The starting design was an antibody Fv modelled against a bacterial DUF2442 domain-containing protein.

Target sequence: MYPSVISVSPLNDYKLLLVFETSEKRIFDVAPYLNTGKFAELRNPSVFHTVTVKFDTIEWSNQLDIDPEFLYEKSVKAEA

Starting design: VH: EVQLVESGGGLVQPGGSLRLSCAASGFGGDFMRMHWVRQAPGKGLEWVASILQMLGRTSYADSVKGRFTISADTSKNTAYLQMNSLRAEDTAVYYCARLGRHRKSYWGQGTLVTVSS VL: DIQMTQSPSSLSASVGDRVTITCRASQSIRDHLAWYQQKPGKAPKLLIYSASSLKSGVPSRFSGSRSGTDFTLTISSLQPEDFATYYCQQPYSYSATFGQGTKVEIK

A model of the two together, with the target as the first chain:
Amino acid sequence: MYPSVISVSPLNDYKLLLVFETSEKRIFDVAPYLNTGKFAELRNPSVFHTVTVKFDTIEWSNQLDIDPEFLYEKSVKAEA
Amino acid sequence: EVQLVESGGGLVQPGGSLRLSCAASGFGGDFMRMHWVRQAPGKGLEWVASILQMLGRTSYADSVKGRFTISADTSKNTAYLQMNSLRAEDTAVYYCARLGRHRKSYWGQGTLVTVSS
Amino acid sequence: DIQMTQSPSSLSASVGDRVTITCRASQSIRDHLAWYQQKPGKAPKLLIYSASSLKSGVPSRFSGSRSGTDFTLTISSLQPEDFATYYCQQPYSYSATFGQGTKVEIK
């Protein structure tokens, strides 16, 4: 069972700072997926920065979203 | 526009095998969980199996564990259900579905599998 | 596994009636519950997601609510086109577990 995303902040180099409902902060790197179908549109900074939380995950203005289990498993702990 | 089309249903004898396919169009990637859900004649919906392809993560209902295998081919935008050791109780319409944890819900039209002597 | 217990299994009602269908989860699933409508020979259609959110294009006579692990689908004024079987479904775990279904018949 994987937690819901409650906050997302775009960072440099196609990274995202995610906060999950457990208060856990993690960094997700979008760059490896930018050649995959609709994810290519995220190379445009105007689209990339539209990312927001929708319900339990993230979504961009082009309606692209990511399964929260995938976000959690492929993200790394953010160290403050 | 997401569209799902199942194929591969048919009549098979008990103990036989069948492979179902679910071809998807309009998807932007393999980041949604895909499910097989079946419905026996006159009965309710029963979840069968799921795959989250980008993690290689699969799960199965107890009723099919060890007999059915879910898989996917990213290059073809297609998911599969390999059904072995089929039994009469496996007779159902099989739907493929891509279900998000919230508003996204996409279903195929279903393919009929009949397991009978 | 998370089990979804749905009731009643069937009901008959007249056009204009208020109809209530309930679903109980065997453990907390927060608000992660969907309601589906299925007509004969068709794939299920999503009505309500996240317990109470109405899918775009679904008539406002449909509503959903949650109290703990108890979930309710309400049709405020039943219409002839609402004759169907309704299912609750939890997307909280990786399985897509469904309730047993409620057949709504119009008198």

Numbering runs sequentially along each chain; binder residues carry VH or VL, and unprefixed residues are the target's. All structures were predicted, and each outcome reflects a computed assessment of the interface rather than a measurement.

VH Phe31 sat against Tyr33, Phe39, Ile66 and Phe70, while CDR-H2 covered the helix bearing Glu69, Phe70, Glu73 and Lys74. Basic VH side chains paired with the target's acids, CDR-H3 and VL Tyr49 met Phe55, and CDR-L3 touched Met1. This design was the first reference.

## Step 1

VH R33G + VL S93R came out behind in the prediction. Glycine gave up the CDR-H1 salt bridges to Asp67 and Glu69, and VH Phe31 lost its backbone hydrogen bond to Asp67. VL Arg93 lacked the serine's contact with Met1.

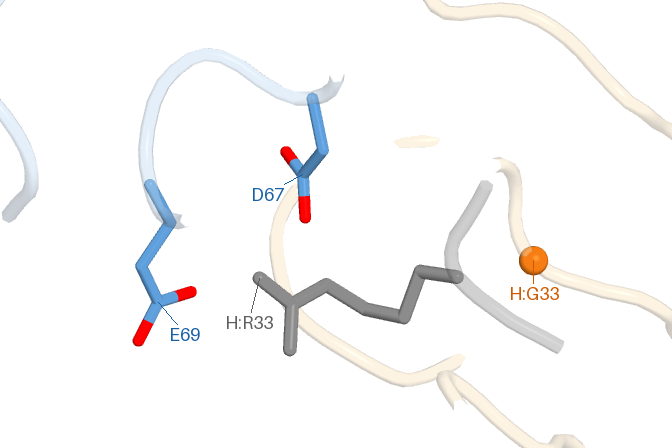
VH R33G near Asp67 and Glu69, with the old side chain gray, the new orange and target residues blue. Here and below, any dashes link polar atoms that lie close in one sampled model; the description keeps to bonds found in a majority of the models.

## Step 2

VH M32H + VH H102S came out ahead and became the reference. In CDR-H1, methionine had only grazed Asp65; histidine hydrogen-bonded to its backbone and packed along Asp65, Ile66 and Asp67, plausibly suiting this acidic loop better. VH Ser102 kept the Phe55 contact, and VH Arg98 gained a salt bridge to Asp65.

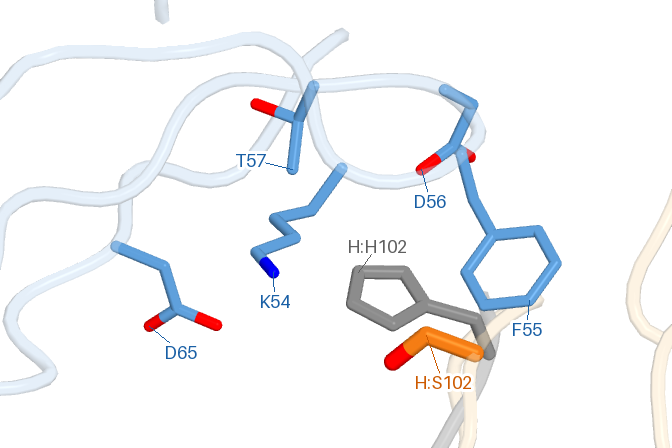
VH H102S beside Phe55, Asp56 and Asp65.

## Step 3

VH L55P + VH R101Q + VL Y49N fell far behind. The leucine had covered the Glu69–Lys74 helix, the arginine had bound Tyr2, Ser4 and Asp56, and the tyrosine had rested on Phe55. The model could not place the variant reliably, leaving the cause unresolved.

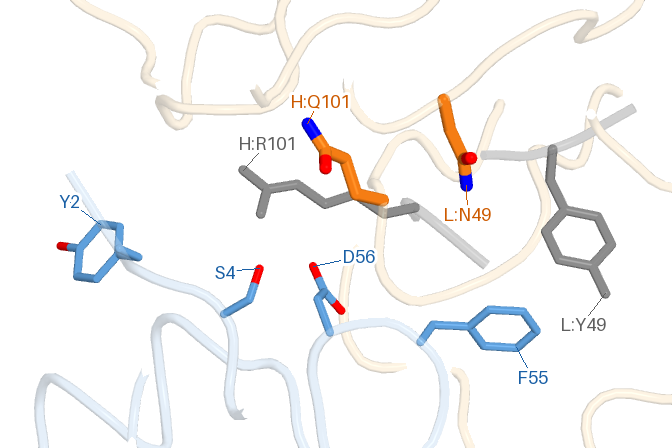
VH R101Q and VL Y49N with Tyr2, Ser4, Phe55 and Asp56.

## Step 4

With VH R57H + VL Y49K + VL S93P, the prediction put the design behind. VH His57 offered a hydrogen bond to Glu69 in place of salt bridges to Glu69 and Glu73, probably a poor trade. VL Lys49 still touched Phe55, but VL Pro93 left Met1.

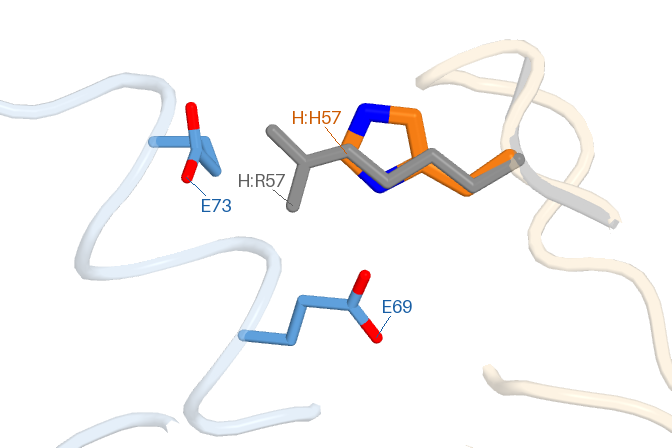
VH R57H facing Glu69 and Glu73.

## Step 5

VH L55Q + VL R30Q + VL Y94F finished far behind, with no dependable binding mode to inspect. The substitutions removed the leucine on the helix, the charge paired with Glu21, and the hydroxyl of a tyrosine that had hydrogen-bonded to Met1's backbone.

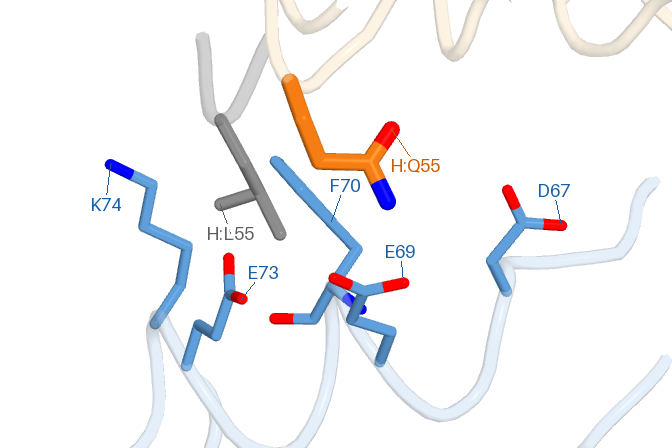
VH L55Q with Glu69, Phe70, Glu73 and Lys74.

## Step 6

VL H32Y came out ahead in the prediction and was carried forward. The CDR-L1 histidine had only brushed Ser4, whereas tyrosine hydrogen-bonded to it and packed against Phe55. This lone substitution probably benefited from a longer aromatic side chain with a polar tip.

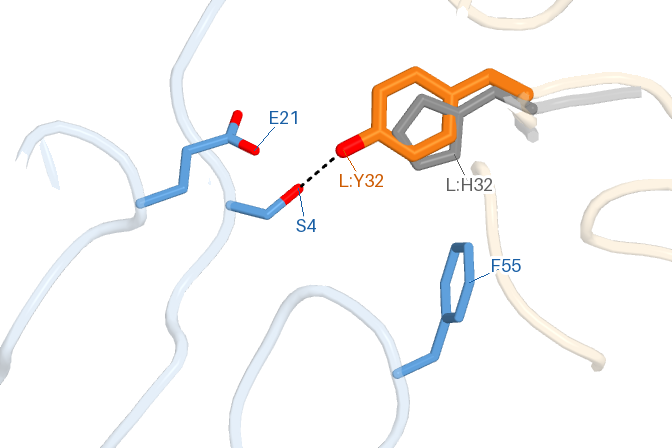
VL H32Y among Ser4, Glu21 and Phe55.

## Step 7

VH G28D + VH M54G moved far ahead, giving a new reference. The new residues did little directly: VH Asp28 skimmed Thr36, and VH Gly54 gave up most of the methionine's contact with Phe70. However, VH Phe31 regained Ile66 and its backbone hydrogen bond to Asp67, both lost in step 2. Less bulk may have let CDR-H1 settle, though neither substitution was tested alone.

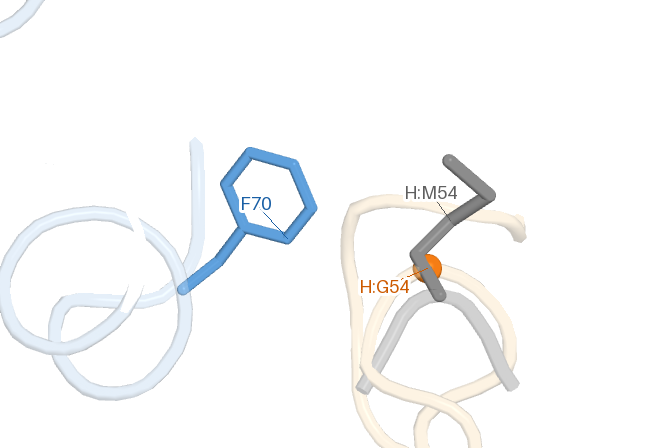
VH M54G next to Phe70.

## Step 8

VL Y49K + VL S50V came out behind. The framework tyrosine's contact with Phe55 disappeared, and although VL Val50 reached that ring instead, VH Ser102 left it. VH Lys104 also lost its salt bridge to Asp65.

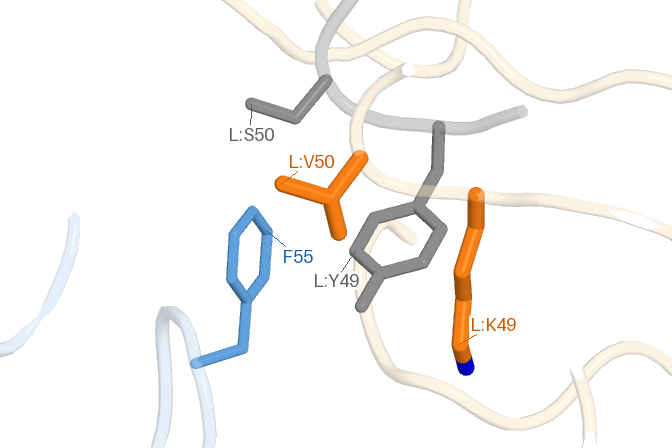
VL Y49K and VL S50V around Phe55.

## Step 9

The prediction placed VH L55K + VH S102H far behind. Leucine had packed on Glu69, Phe70, Glu73 and Lys74, whereas lysine scarcely reached Glu73. VH His102 kept Phe55 and added a hydrogen bond to Asp65, so lost nonpolar packing seemed the likelier cause.

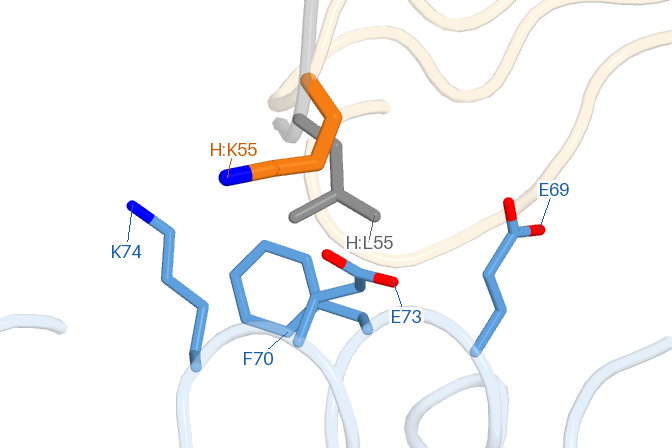
VH L55K with Glu69, Phe70, Glu73 and Lys74.

## Step 10

VH H32N + VL Y94I landed far behind. Asparagine held on to Asp67 but lacked the histidine's contacts with Asp65 and Ile66. In CDR-L3, isoleucine kept none of the tyrosine's contacts with Met1, Tyr2 and Glu69.

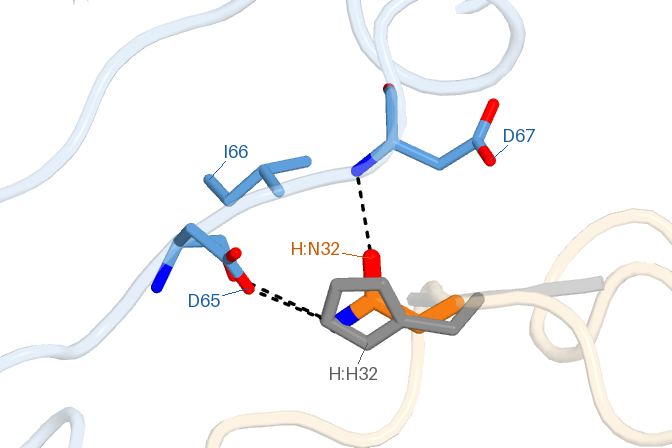
VH H32N along Asp65, Ile66 and Asp67.

## Step 11

VH R101I + VH K104H + VL Y49V also trailed by a wide margin. VH Ile101 touched Asp56 but could not replace arginine's hydrogen bond to the Tyr2 backbone. VH His104 exchanged salt bridges with Glu59 and Asp65 for a hydrogen bond to Glu59. VL Val49 still met Phe55, suggesting that the CDR-H3 losses mattered more.

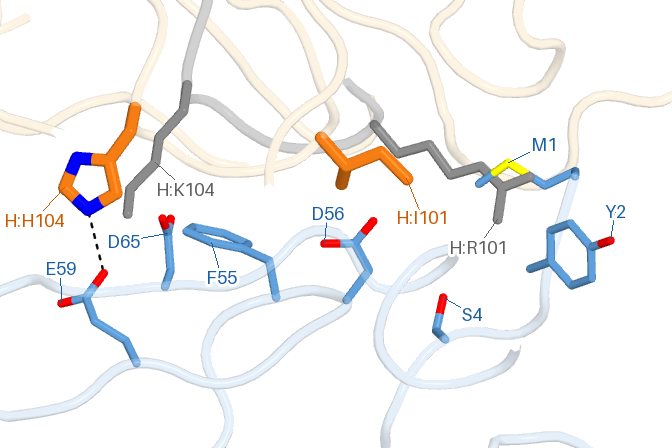
VH R101I and VH K104H near Tyr2, Asp56, Glu59 and Asp65.

## Step 12

VH K104V + VL Y49Q came out far behind in the prediction. Short, uncharged valine could not pair with Glu59 or Asp65, and glutamine made no lasting contact where tyrosine had met Phe55. VH His32 also slipped off Asp67.

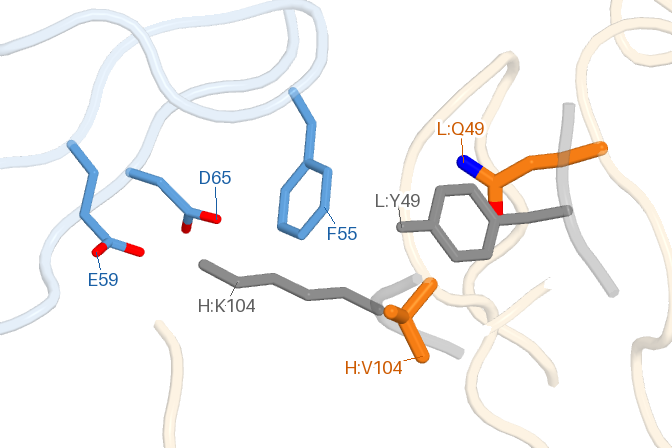
VH K104V and VL Y49Q with Phe55, Glu59 and Asp65.

## Step 13

VH F31Y + VH L52V + VL Y92W dropped far behind. VH Tyr31 kept its aromatic neighbours but lost Ile66, VH Val52 loosened from Glu69, and VL Trp92 stayed on Met1. A hydroxyl may be unwelcome in the nonpolar patch, but these modest shifts did not explain so large a drop.

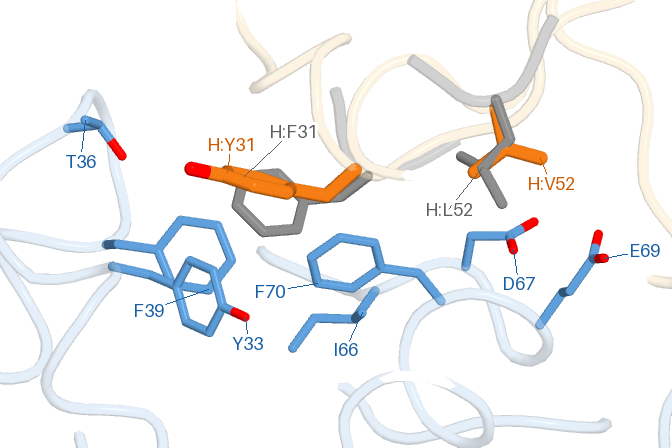
VH F31Y and VH L52V with Tyr33, Phe39, Ile66, Glu69 and Phe70.

## Step 14

VH R33S + VH G54E ended far behind the reference. Serine lost the arginine's salt bridge to Glu69 and backbone hydrogen bond to Asp67. Glutamate packed on Phe70, which glycine had hardly touched, but brought negative charge toward an acidic helix.

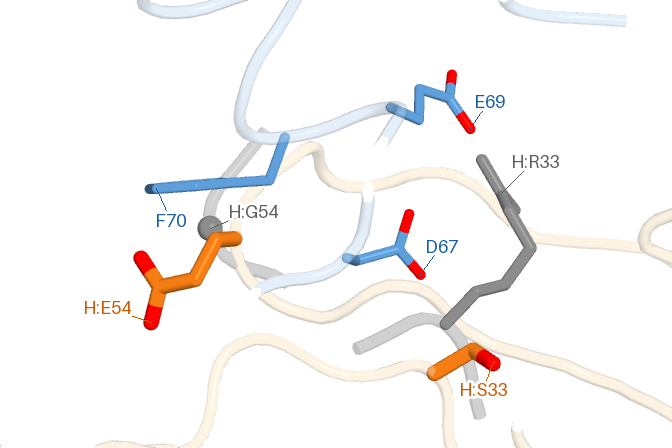
VH R33S and VH G54E near Asp67, Glu69 and Phe70.

## Step 15

For VH R33L + VH G54A, the prediction was again far behind. Leucine lost the same bonds as serine, and alanine touched Phe70. VH Phe31 lost Ile66 here and in step 14, consistent with a need for arginine at VH 33, glycine at VH 54, or both.

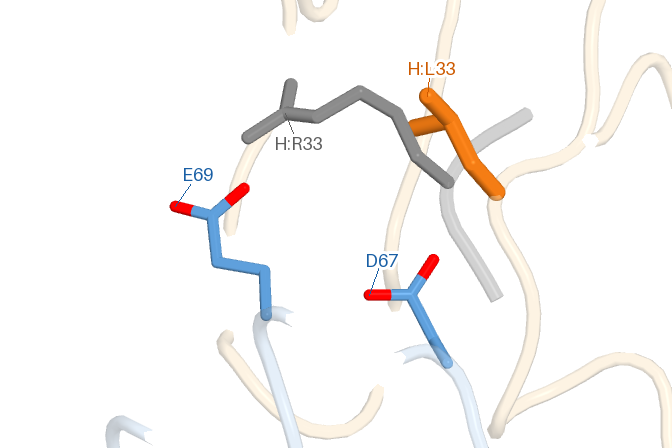
VH R33L beside Asp67 and Glu69.

## Step 16

VH L52I + VH R101Y came out far behind. Isoleucine only grazed Glu69, where leucine had packed, hinting, like valine earlier, that branching near the backbone fitted poorly. VH Tyr101 lay against Pro68, abandoning the arginine's contacts with Tyr2 and Asp56.

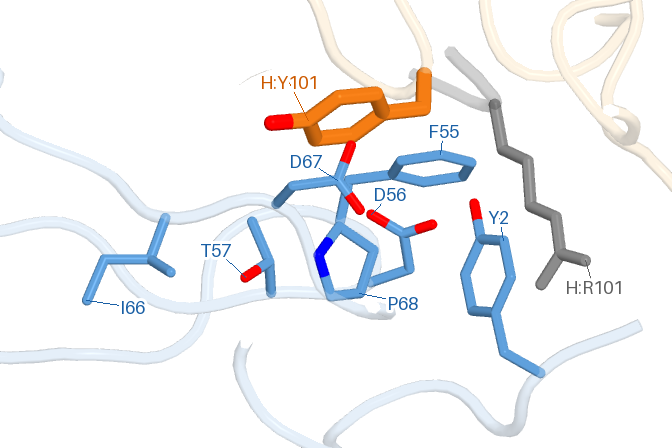
VH R101Y with Tyr2, Asp56 and Pro68.

## Step 17

VL Y49D + VL Y94R fell behind in the prediction. Aspartate lost the Phe55 contact. VL Arg94 formed a salt bridge with Glu69 but surrendered Met1 and Tyr2, and the new charge pair did not offset the combined losses.

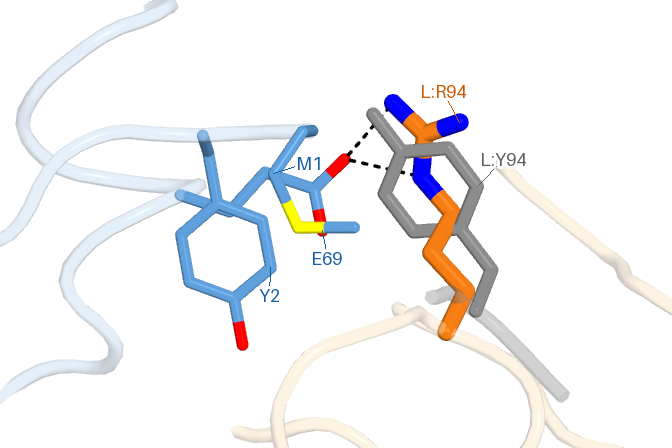
VL Y94R with Met1, Tyr2 and Glu69.

## Step 18

VH Q53P + VH S105T + VL S53N came out ahead and was kept. Neither VH position held a contact before or after, and VL Asn53 merely brushed Phe55. VH Arg103 recovered its salt bridge to Glu59 and VH Lys104 its hydrogen bond to the Gln63 backbone. Both had also returned in variants that fell behind, so the contacts left this gain largely unexplained.

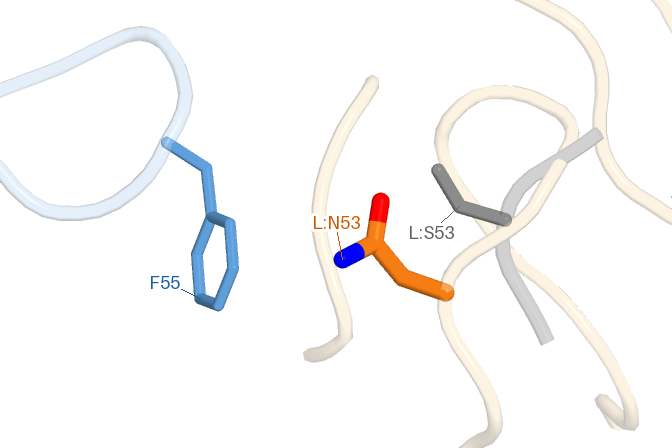
VL S53N near Phe55.

## The final design and the target's preferences

Step 18 gave the best design, far ahead of the start and with a confidently predicted interface. It carried VH G28D + M32H + Q53P + M54G + H102S + S105T and VL H32Y + S53N.

Final design: VH: EVQLVESGGGLVQPGGSLRLSCAASGFDGDFHRMHWVRQAPGKGLEWVASILPGLGRTSYADSVKGRFTISADTSKNTAYLQMNSLRAEDTAVYYCARLGRSRKTYWGQGTLVTVSS VL: DIQMTQSPSSLSASVGDRVTITCRASQSIRDYLAWYQQKPGKAPKLLIYSASNLKSGVPSRFSGSRSGTDFTLTISSLQPEDFATYYCQQPYSYSATFGQGTKVEIK

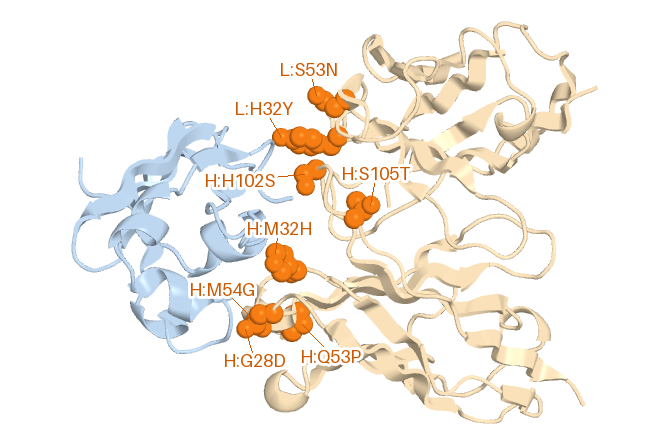
The final complex, with the target pale blue, the binder pale orange and side chains differing from the start as orange spheres.

Most substitutions came in groups, so preferences at single positions are largely inferred. The predictions favored nonpolar packing around Phe70, with phenylalanine at VH 31 and leucines at VH 52 and 55, alongside glycine at VH 54. Histidine at VH 32 suited the Asp65–Asp67 loop. Long, positive side chains suited the acids: VH Arg33 and Arg57 at Glu69 and Glu73, VH Arg101 between Asp56 and Tyr2, and VH Lys104 at Glu59 and Asp65. Tyrosines were favored at VL 32 for Ser4 and Glu21, VL 49 for Phe55, and VL 94 for the N-terminus.

The predictions argued against removing those positive charges, putting proline or a polar residue at VH 55, and trading away the contacting aromatic rings, even for a new salt bridge.